The target is immunity protein Imm1 from Actinomycetes.

Target sequence: MLMDETWTVEGRVGVLAPGDVVSVLRRRVDDDQRETWLTSSSGRSLAFVTNTERVMVMLLEGVGDPGEHAVDPEAEDPEEFGDGYALANGQDDEYPNGETVPFDSALMAVEHIVRTGSWPAETHWVSDR

Starting minibinder sequence: SNFSKKPWTAEELEALIKEAEERYAKAMEILKSGKVDPMVVQKELFYALGLYKAFVALLKRLQ

The two are predicted to dock like this:
């Protein structure tokens, strides 16, 4: 018997359906909320932190897990830092371009994780453990 | 912050790492209290890590 994992997004009541992931994340970014957290019924979390063009996507298995994050082998200037990753606490983070992915690719990856529990096969990622 | 675009003084680097350490200590205190939403703890750890990564990135650029 398969146990389905469910997800919620910060600031929103109720289970986030996979079909709603893209619209919910886009609306938050349109409202200039560049840091979004999703949490699952199994205690996992996703960090979605964007500068509107690219996203740092991190999947964590529990509190304090260093996690896994998406990487982009095709990023231009992959070791150069992108800026504009404004966090809700007022902190501005910068990430290497290769450790972020294009905005639309991030939306699809998060939807896939919400739907299936795993990174898409086409998404490159690394463990930070 | 604009870590990639300006020269940094030793005092600014020390302030950055001190702030990262303070955020980490705060997160650990919250966790030990057992009375706070785990997501609050996770976010504080994430913020502390972000400052530490910025510090490391600046050190690499000063090489």
């Amino acid at each position: 018997m398969l146990m389905d994992e469910t997800w919620t997004v910060e600031g929103r009541v109720g289970v986030l359906a996979p079909g709603d992931v893209v619209s919910v994340l886009r609306r938050r970014v349109d409202d200039d909320q560049r840091e979004t957290w999703l949490t699952s019924s199994s205690g996992r979390s996703l960090a979605f932190v964007t500068n509107t063009e690219r996203v740092m996507v991190m999947l964590l298995e529990g509190v304090g897990d260093p996690g896994e994050h998406a990487v982009d082998p095709e990023a231009e200037d992959p070791e150069e830092f992108g800026d504009g990753y404004a966090l809700a606490n007022g902190q501005d983070d910068e990430y290497p371009n290769g450790e972020t992915v294009p905005f639309d690719s991030a939306l699809m990856a998060v939807e896939h994780i919400v739907r299936t529990g795993s990174w898409p096969a086409e998404t490159h990622w690394v463990s930070d453990r | 912050s604009n870590f990639s675009k300006k020269p940094w003084t030793a005092e600014e680097l020390e302030a950055l790492i001190k702030e990262a350490e303070e955020r980490y200590a705060k997160a650990m205190e919250i966790l030990k209290s057992g009375k706070v939403d785990p997501m609050v703890v996770q976010k504080e750890l994430f913020y502390a890590l972000g400052l530490y990564k910025a510090f490391v990135a600046l050190l690499k650029r000063l090489q």

All structures and outcomes described here come from computational predictions assessed at the binding interface, not from measurements.

## Round 1: Position 42

Mutating Gln42 to His in the binder's second helix reduces predicted binding. The glutamine lies against target Trp37 and Leu60 and forms a hydrogen bond with the backbone of Gly64. The variant cannot be placed reliably on the target, so its contacts are unknown, though a rigid ring may be unable to reproduce glutamine's fit. The starting sequence remains the working design.

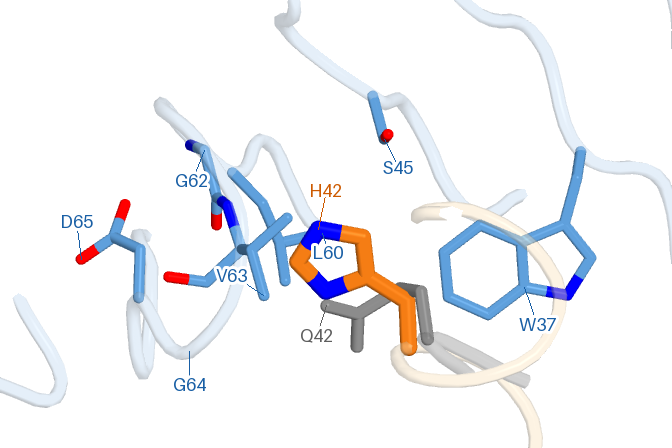
Gln42 to His near target Trp37, Leu60 and Gly64, with the old side chain in gray, the new one in orange and target residues in blue. Dashes in these pictures mark polar contacts in a single prediction; the text follows the consensus of the predictions, so the two can differ.

## Round 2: Position 57

Changing Ala57 to Lys, further along the second helix, increases predicted affinity. Alanine touches target Phe81; lysine preserves that contact and adds a salt bridge to target Glu94. Its hydrocarbon stem and positive tip plausibly suit an aromatic ring with acidic neighbours. Lys57 enters the working design.

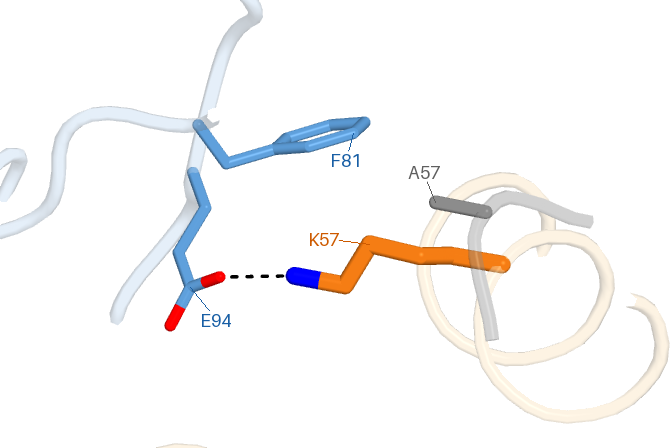
Ala57 to Lys beside target Phe81 and Glu94.

## Round 3: Positions 23 and 51

Arg23 to Ser in the first helix and Leu51 to His in the second are together predicted to be harmful. Serine gives up arginine's glancing contact with target Asn89 and Gln91. Histidine rests on Gln91 as leucine does and adds a hydrogen bond to it, while binder Lys43 gains packing against target Glu10. These contacts do not readily explain the decline, and neither mutation is kept.

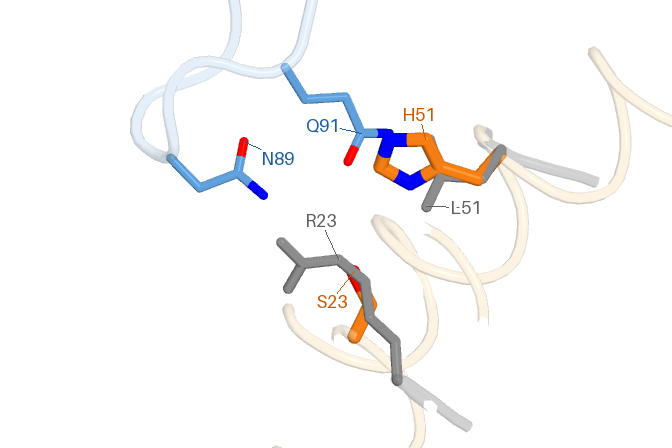
Leu51 to His and Arg23 to Ser, with target Asn89 and Gln91.

## Round 4: Positions 35 and 51

With Lys35 to Leu in the loop between the helices and Leu51 to Met, the modelled interface improves greatly. Position 35 has no lasting contact with the target in either form, and methionine takes leucine's place against target Gln91. Elsewhere, binder Phe3 now meets target Asp93 and Glu94, binder Leu31 replaces Val41 against target Val63, and binder Phe46 loses touch with target Met56 and Leu87. The benefit may reflect a shift in how the binder sits, but cannot be assigned to either mutation alone. Both are carried forward.

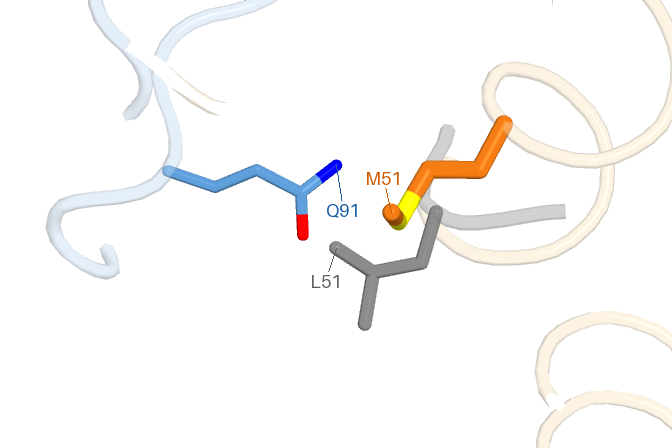
Leu51 to Met next to target Gln91.

## Round 5: Positions 46 and 61

Combining Phe46 to Met with Arg61 to Tyr, both in the second helix, sharply reduces predicted binding. Phenylalanine occupies a hydrophobic patch formed by Trp37, Ala47, Val49 and Met58 on the target's strands, whereas methionine reaches only Trp37 and Met58. Arginine's hydrogen bond to the target Glu79 backbone and its packing against Phe81 also disappear, leaving tyrosine just grazing Glu79. Either loss could matter, and the pair is discarded.

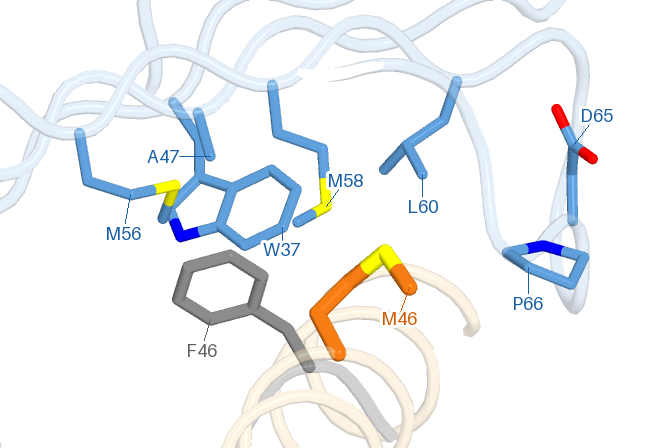
Phe46 to Met among target residues including Trp37, Ala47, Met56 and Met58.

## Round 6: Positions 49 and 54

Leu49 to Val and Ala54 to Glu, in the second helix, leave predicted binding essentially unchanged. The shorter valine no longer reaches target Pro66, and glutamate trades alanine's contact with target Phe81 for a place near the similarly charged Glu94. Binder Phe3 loses its packing and Gln42 parts from target Val63, but binder Ser1 engages target Glu94 and Phe46 regains target Met56. Gains may offset losses; the working design stays as it is.

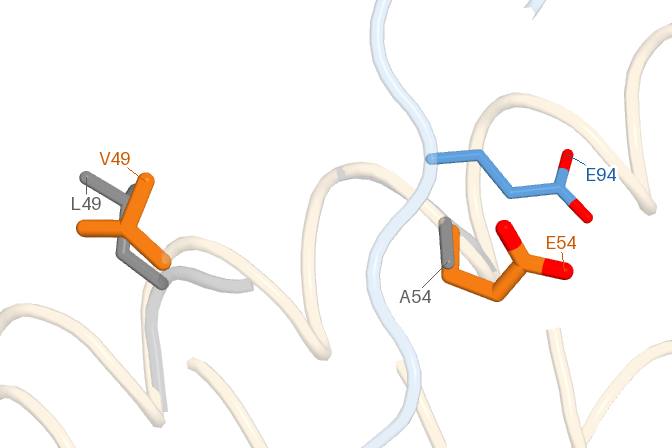
Ala54 to Glu and Leu49 to Val with target Glu94, the old binder superimposed on the new pose.

## Round 7: Positions 31 and 42

When Leu31 to Gln in the first helix accompanies Gln42 to Tyr, predicted affinity decreases markedly. Position 31 still touches target Val63. Tyrosine retains glutamine's packing partners and extends to target Ser45 and Gly62, but hydrogen bonds to the backbones of Gly43 and Val63 instead of Gly64. Broader contact thus need not mean a better fit. Losing the Gly64 bond or placing a polar group against Val63 might be responsible, and both mutations are dropped.

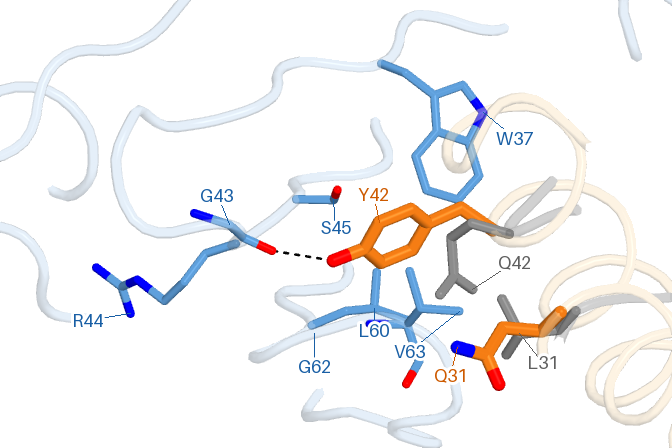
Gln42 to Tyr and Leu31 to Gln, with target Trp37, Gly43, Ser45, Leu60 and Val63.

## Round 8: Positions 3 and 53

Phe3 to Pro in the N-terminal loop, paired with Lys53 to Met in the second helix, is expected to hurt considerably. Proline lacks phenylalanine's contacts with target Asp93 and Glu94, and neutral methionine cannot maintain lysine's salt bridge to target Asp128. Binder Leu49 also leaves target Pro66. A new salt bridge from binder Lys5 to target Asp83 apparently fails to compensate, and the variant is set aside.

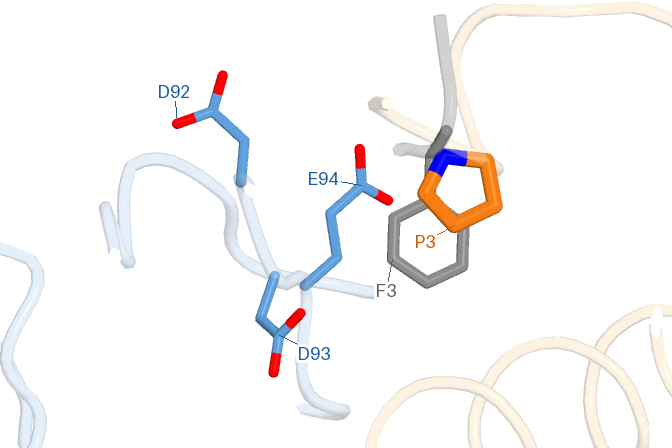
Phe3 to Pro alongside target Asp92, Asp93 and Glu94.

## Round 9: Positions 46 and 57

The modelled interface deteriorates severely with Phe46 to Asp and Lys57 to Arg. In the working design, Phe46 covers the hydrophobic patch, while Lys57 lies across target Phe81 and Pro96 and now pairs with Glu79. The variant has no dependable docking arrangement, so its contacts cannot be compared. Burying a carboxylate among nonpolar residues is a likely cost, although the arginine's effect is not separable. Neither change is retained.

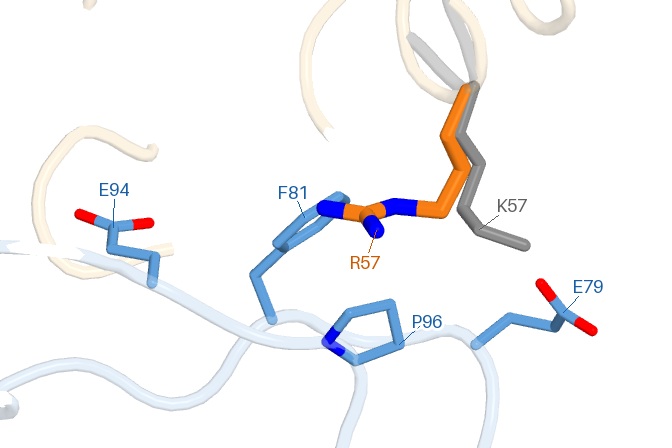
Lys57 to Arg near target Glu79, Phe81, Glu94 and Pro96, the variant superimposed on the earlier design's pose.

## Round 10: Positions 46 and 53

Phe46 to Leu together with Lys53 to Leu greatly reduces predicted binding. Although hydrophobic, Leu46 touches only Trp37 of the target patch. Leu53 forfeits the salt bridge to target Asp128 and merely brushes Phe81 and Tyr95, while binder Leu49 and Arg61 lose their contacts too. Hydrophobicity alone seems a poor substitute for the original combination of shape and charge, and the working design is unaltered.

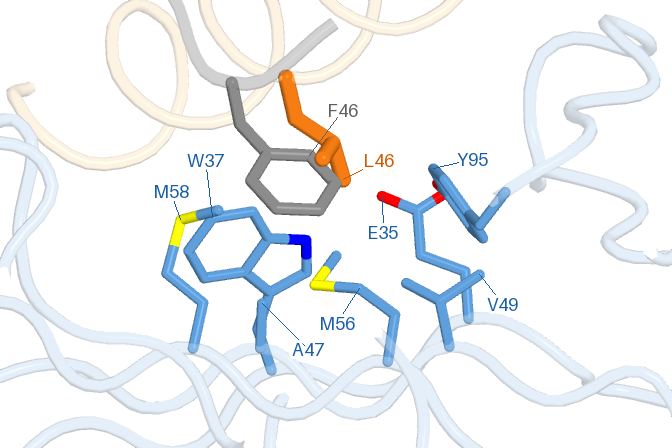
Phe46 to Leu with target Trp37, Ala47, Val49, Met56 and Met58.

## Round 11: Positions 41 and 47

Val41 to Ala and Tyr47 to Arg, both in the second helix, are jointly predicted to be helpful. Neither valine nor alanine at position 41 holds a persistent target contact. Arginine replaces tyrosine's hydrogen bond to target Glu35 with a salt bridge, while preserving the packing against Leu87 and Asn89 and the backbone hydrogen bond to Gln91. Binder Gln42 slips away from target Val63. The charge pairing is the likelier source of the gain, though it is not tested alone. Both mutations join the working design.

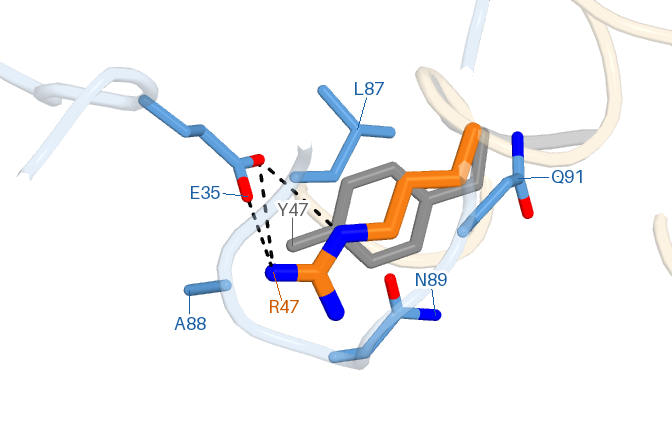
Tyr47 to Arg with target Glu35, Leu87, Asn89 and Gln91.

## Round 12: Position 53

On its own, Lys53 to Phe causes a large decrease in predicted affinity. The salt bridge to target Asp128 vanishes, and the ring finds no stable partner. Binder Arg47 gains packing against target Gln91, while binder Phe3 loses target Asp93. This single mutation isolates the importance of position 53 and suggests that its charge is what counts. Lysine stays.

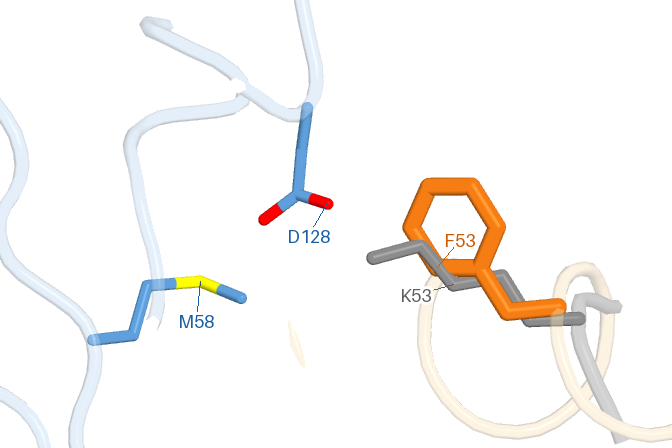
Lys53 to Phe near target Met58 and Asp128.

## Round 13: Position 61

Mutating Arg61 to Lys, near the binder's C terminus, is expected to hurt. Arginine hydrogen bonds to the backbone of target Glu79 and leans on Phe81, whereas lysine only skims them. Since the charge is conserved, the reach and flat guanidinium group of arginine probably make the difference. The working design keeps Arg61.

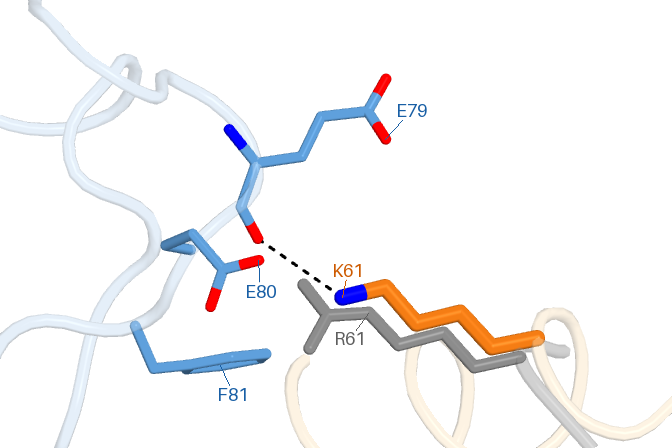
Arg61 to Lys beside target Glu79, Glu80 and Phe81.

## Round 14: Positions 46 and 54

Predicted binding is strongly reduced by Phe46 to Met with Ala54 to Lys. Methionine again holds target Trp37 and Met58 but misses Ala47, Val49 and Met56. Lys54 settles against target Phe81, which alanine scarcely reaches. Binder Lys5 and Lys57 gain salt bridges, while Asn2 and Phe3 lose interactions. The resemblance to round 5 points to incomplete coverage of the hydrophobic patch, without proving it. The pair is not adopted.

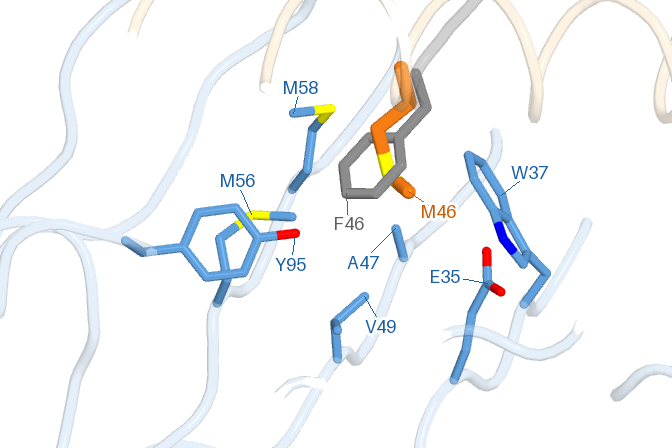
Phe46 to Met amid target Trp37, Ala47, Val49, Met56 and Met58.

## Round 15: Positions 3 and 53

Phe3 to Arg and Lys53 to Asn are predicted to be very harmful in combination. Arginine does not take up phenylalanine's contacts with target Asp93 and Glu94, despite its complementary charge, and asparagine fails to engage target Asp128. Binder Asn2 and Ser4 also lose interactions, suggesting that the N-terminal loop loosens. Given round 12, the missing salt bridge could explain much of the decline. Both mutations are rejected.

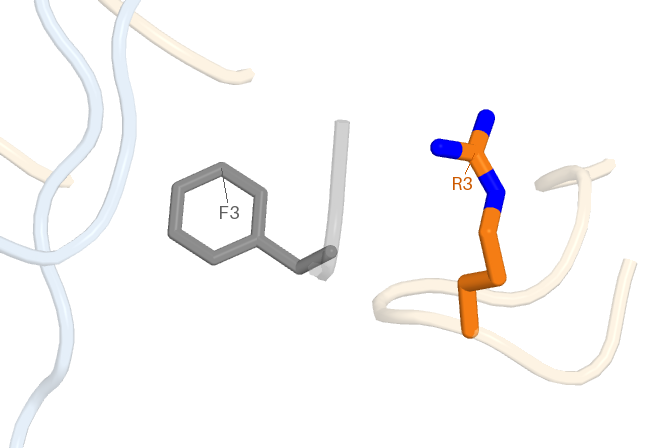
Phe3 to Arg, with the old binder superimposed on the new pose and no target residue near enough to draw.

## Round 16: Positions 46 and 47

After Phe46 to Leu and Arg47 to Val, the modelled interface deteriorates substantially. These changes remove both the ring that covers the hydrophobic patch and the charge that pairs with target Glu35. The variant's placement is too uncertain to assign new contacts, but weakening adjacent anchors is a plausible cause. Neither mutation is carried forward.

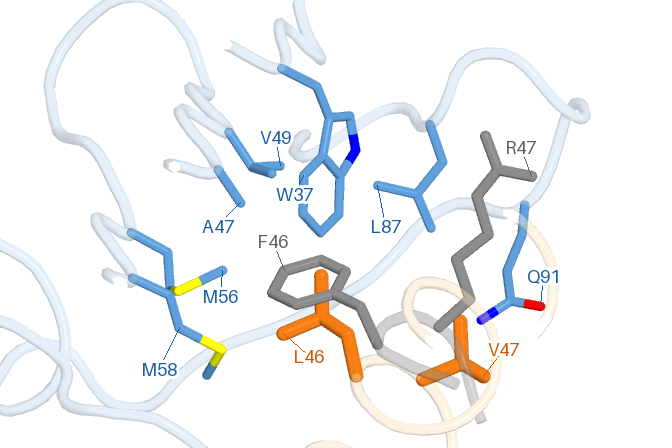
Phe46 to Leu and Arg47 to Val, with target Trp37, Val49, Met58, Leu87 and Gln91.

## The final design and what the predictions favor

The best design overall is the working design from round 11, which carries Lys35 to Leu, Val41 to Ala, Tyr47 to Arg, Leu51 to Met and Ala57 to Lys. Its predicted binding is greatly improved over the start, and its interface is modelled with confidence.

Final sequence: SNFSKKPWTAEELEALIKEAEERYAKAMEILKSGLVDPMVAQKELFRALGMYKAFVKLLKRLQ

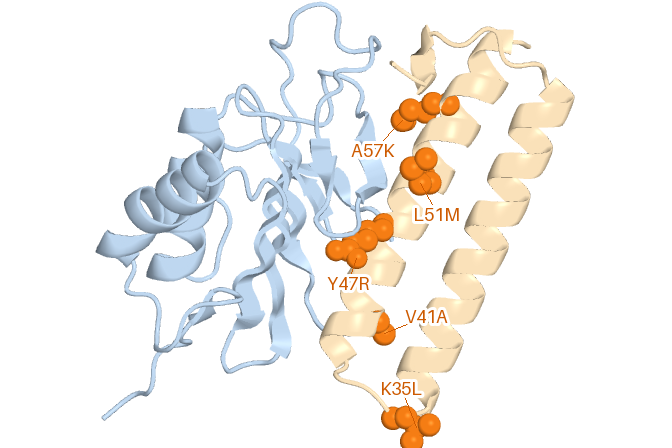
The final complex, with the target in pale blue, the binder in pale orange and side chains that differ from the start as orange spheres.

The predictions favor a binder whose second helix presents an aromatic centre flanked by positive charges. Phenylalanine at position 46 spans target Trp37, Ala47, Val49, Met56 and Met58, and glutamine at 42 borders that patch while bonding to the target Gly64 backbone. Binder Lys43, Arg47 and Lys53 pair with target Glu10, Glu35 and Asp128, respectively, with the clearest evidence for Lys53. Near target Phe81, the predictions prefer arginine at 61 and lysine at 57, although the latter's salt bridges vary between models and are absent from the final one. Supporting contacts come from binder Met51 against target Gln91, binder Leu31 against target Val63, and binder Phe3 along target Asp93 and Glu94.

The predictions disfavor uncharged residues at position 53, rings at 42 and the shorter lysine at 61. They also argue against methionine, leucine or aspartate at 46 and against replacing Phe3, although those changes are only seen alongside other mutations. Added contacts elsewhere are not expected to make up for losing the aromatic centre or the salt bridge to target Asp128.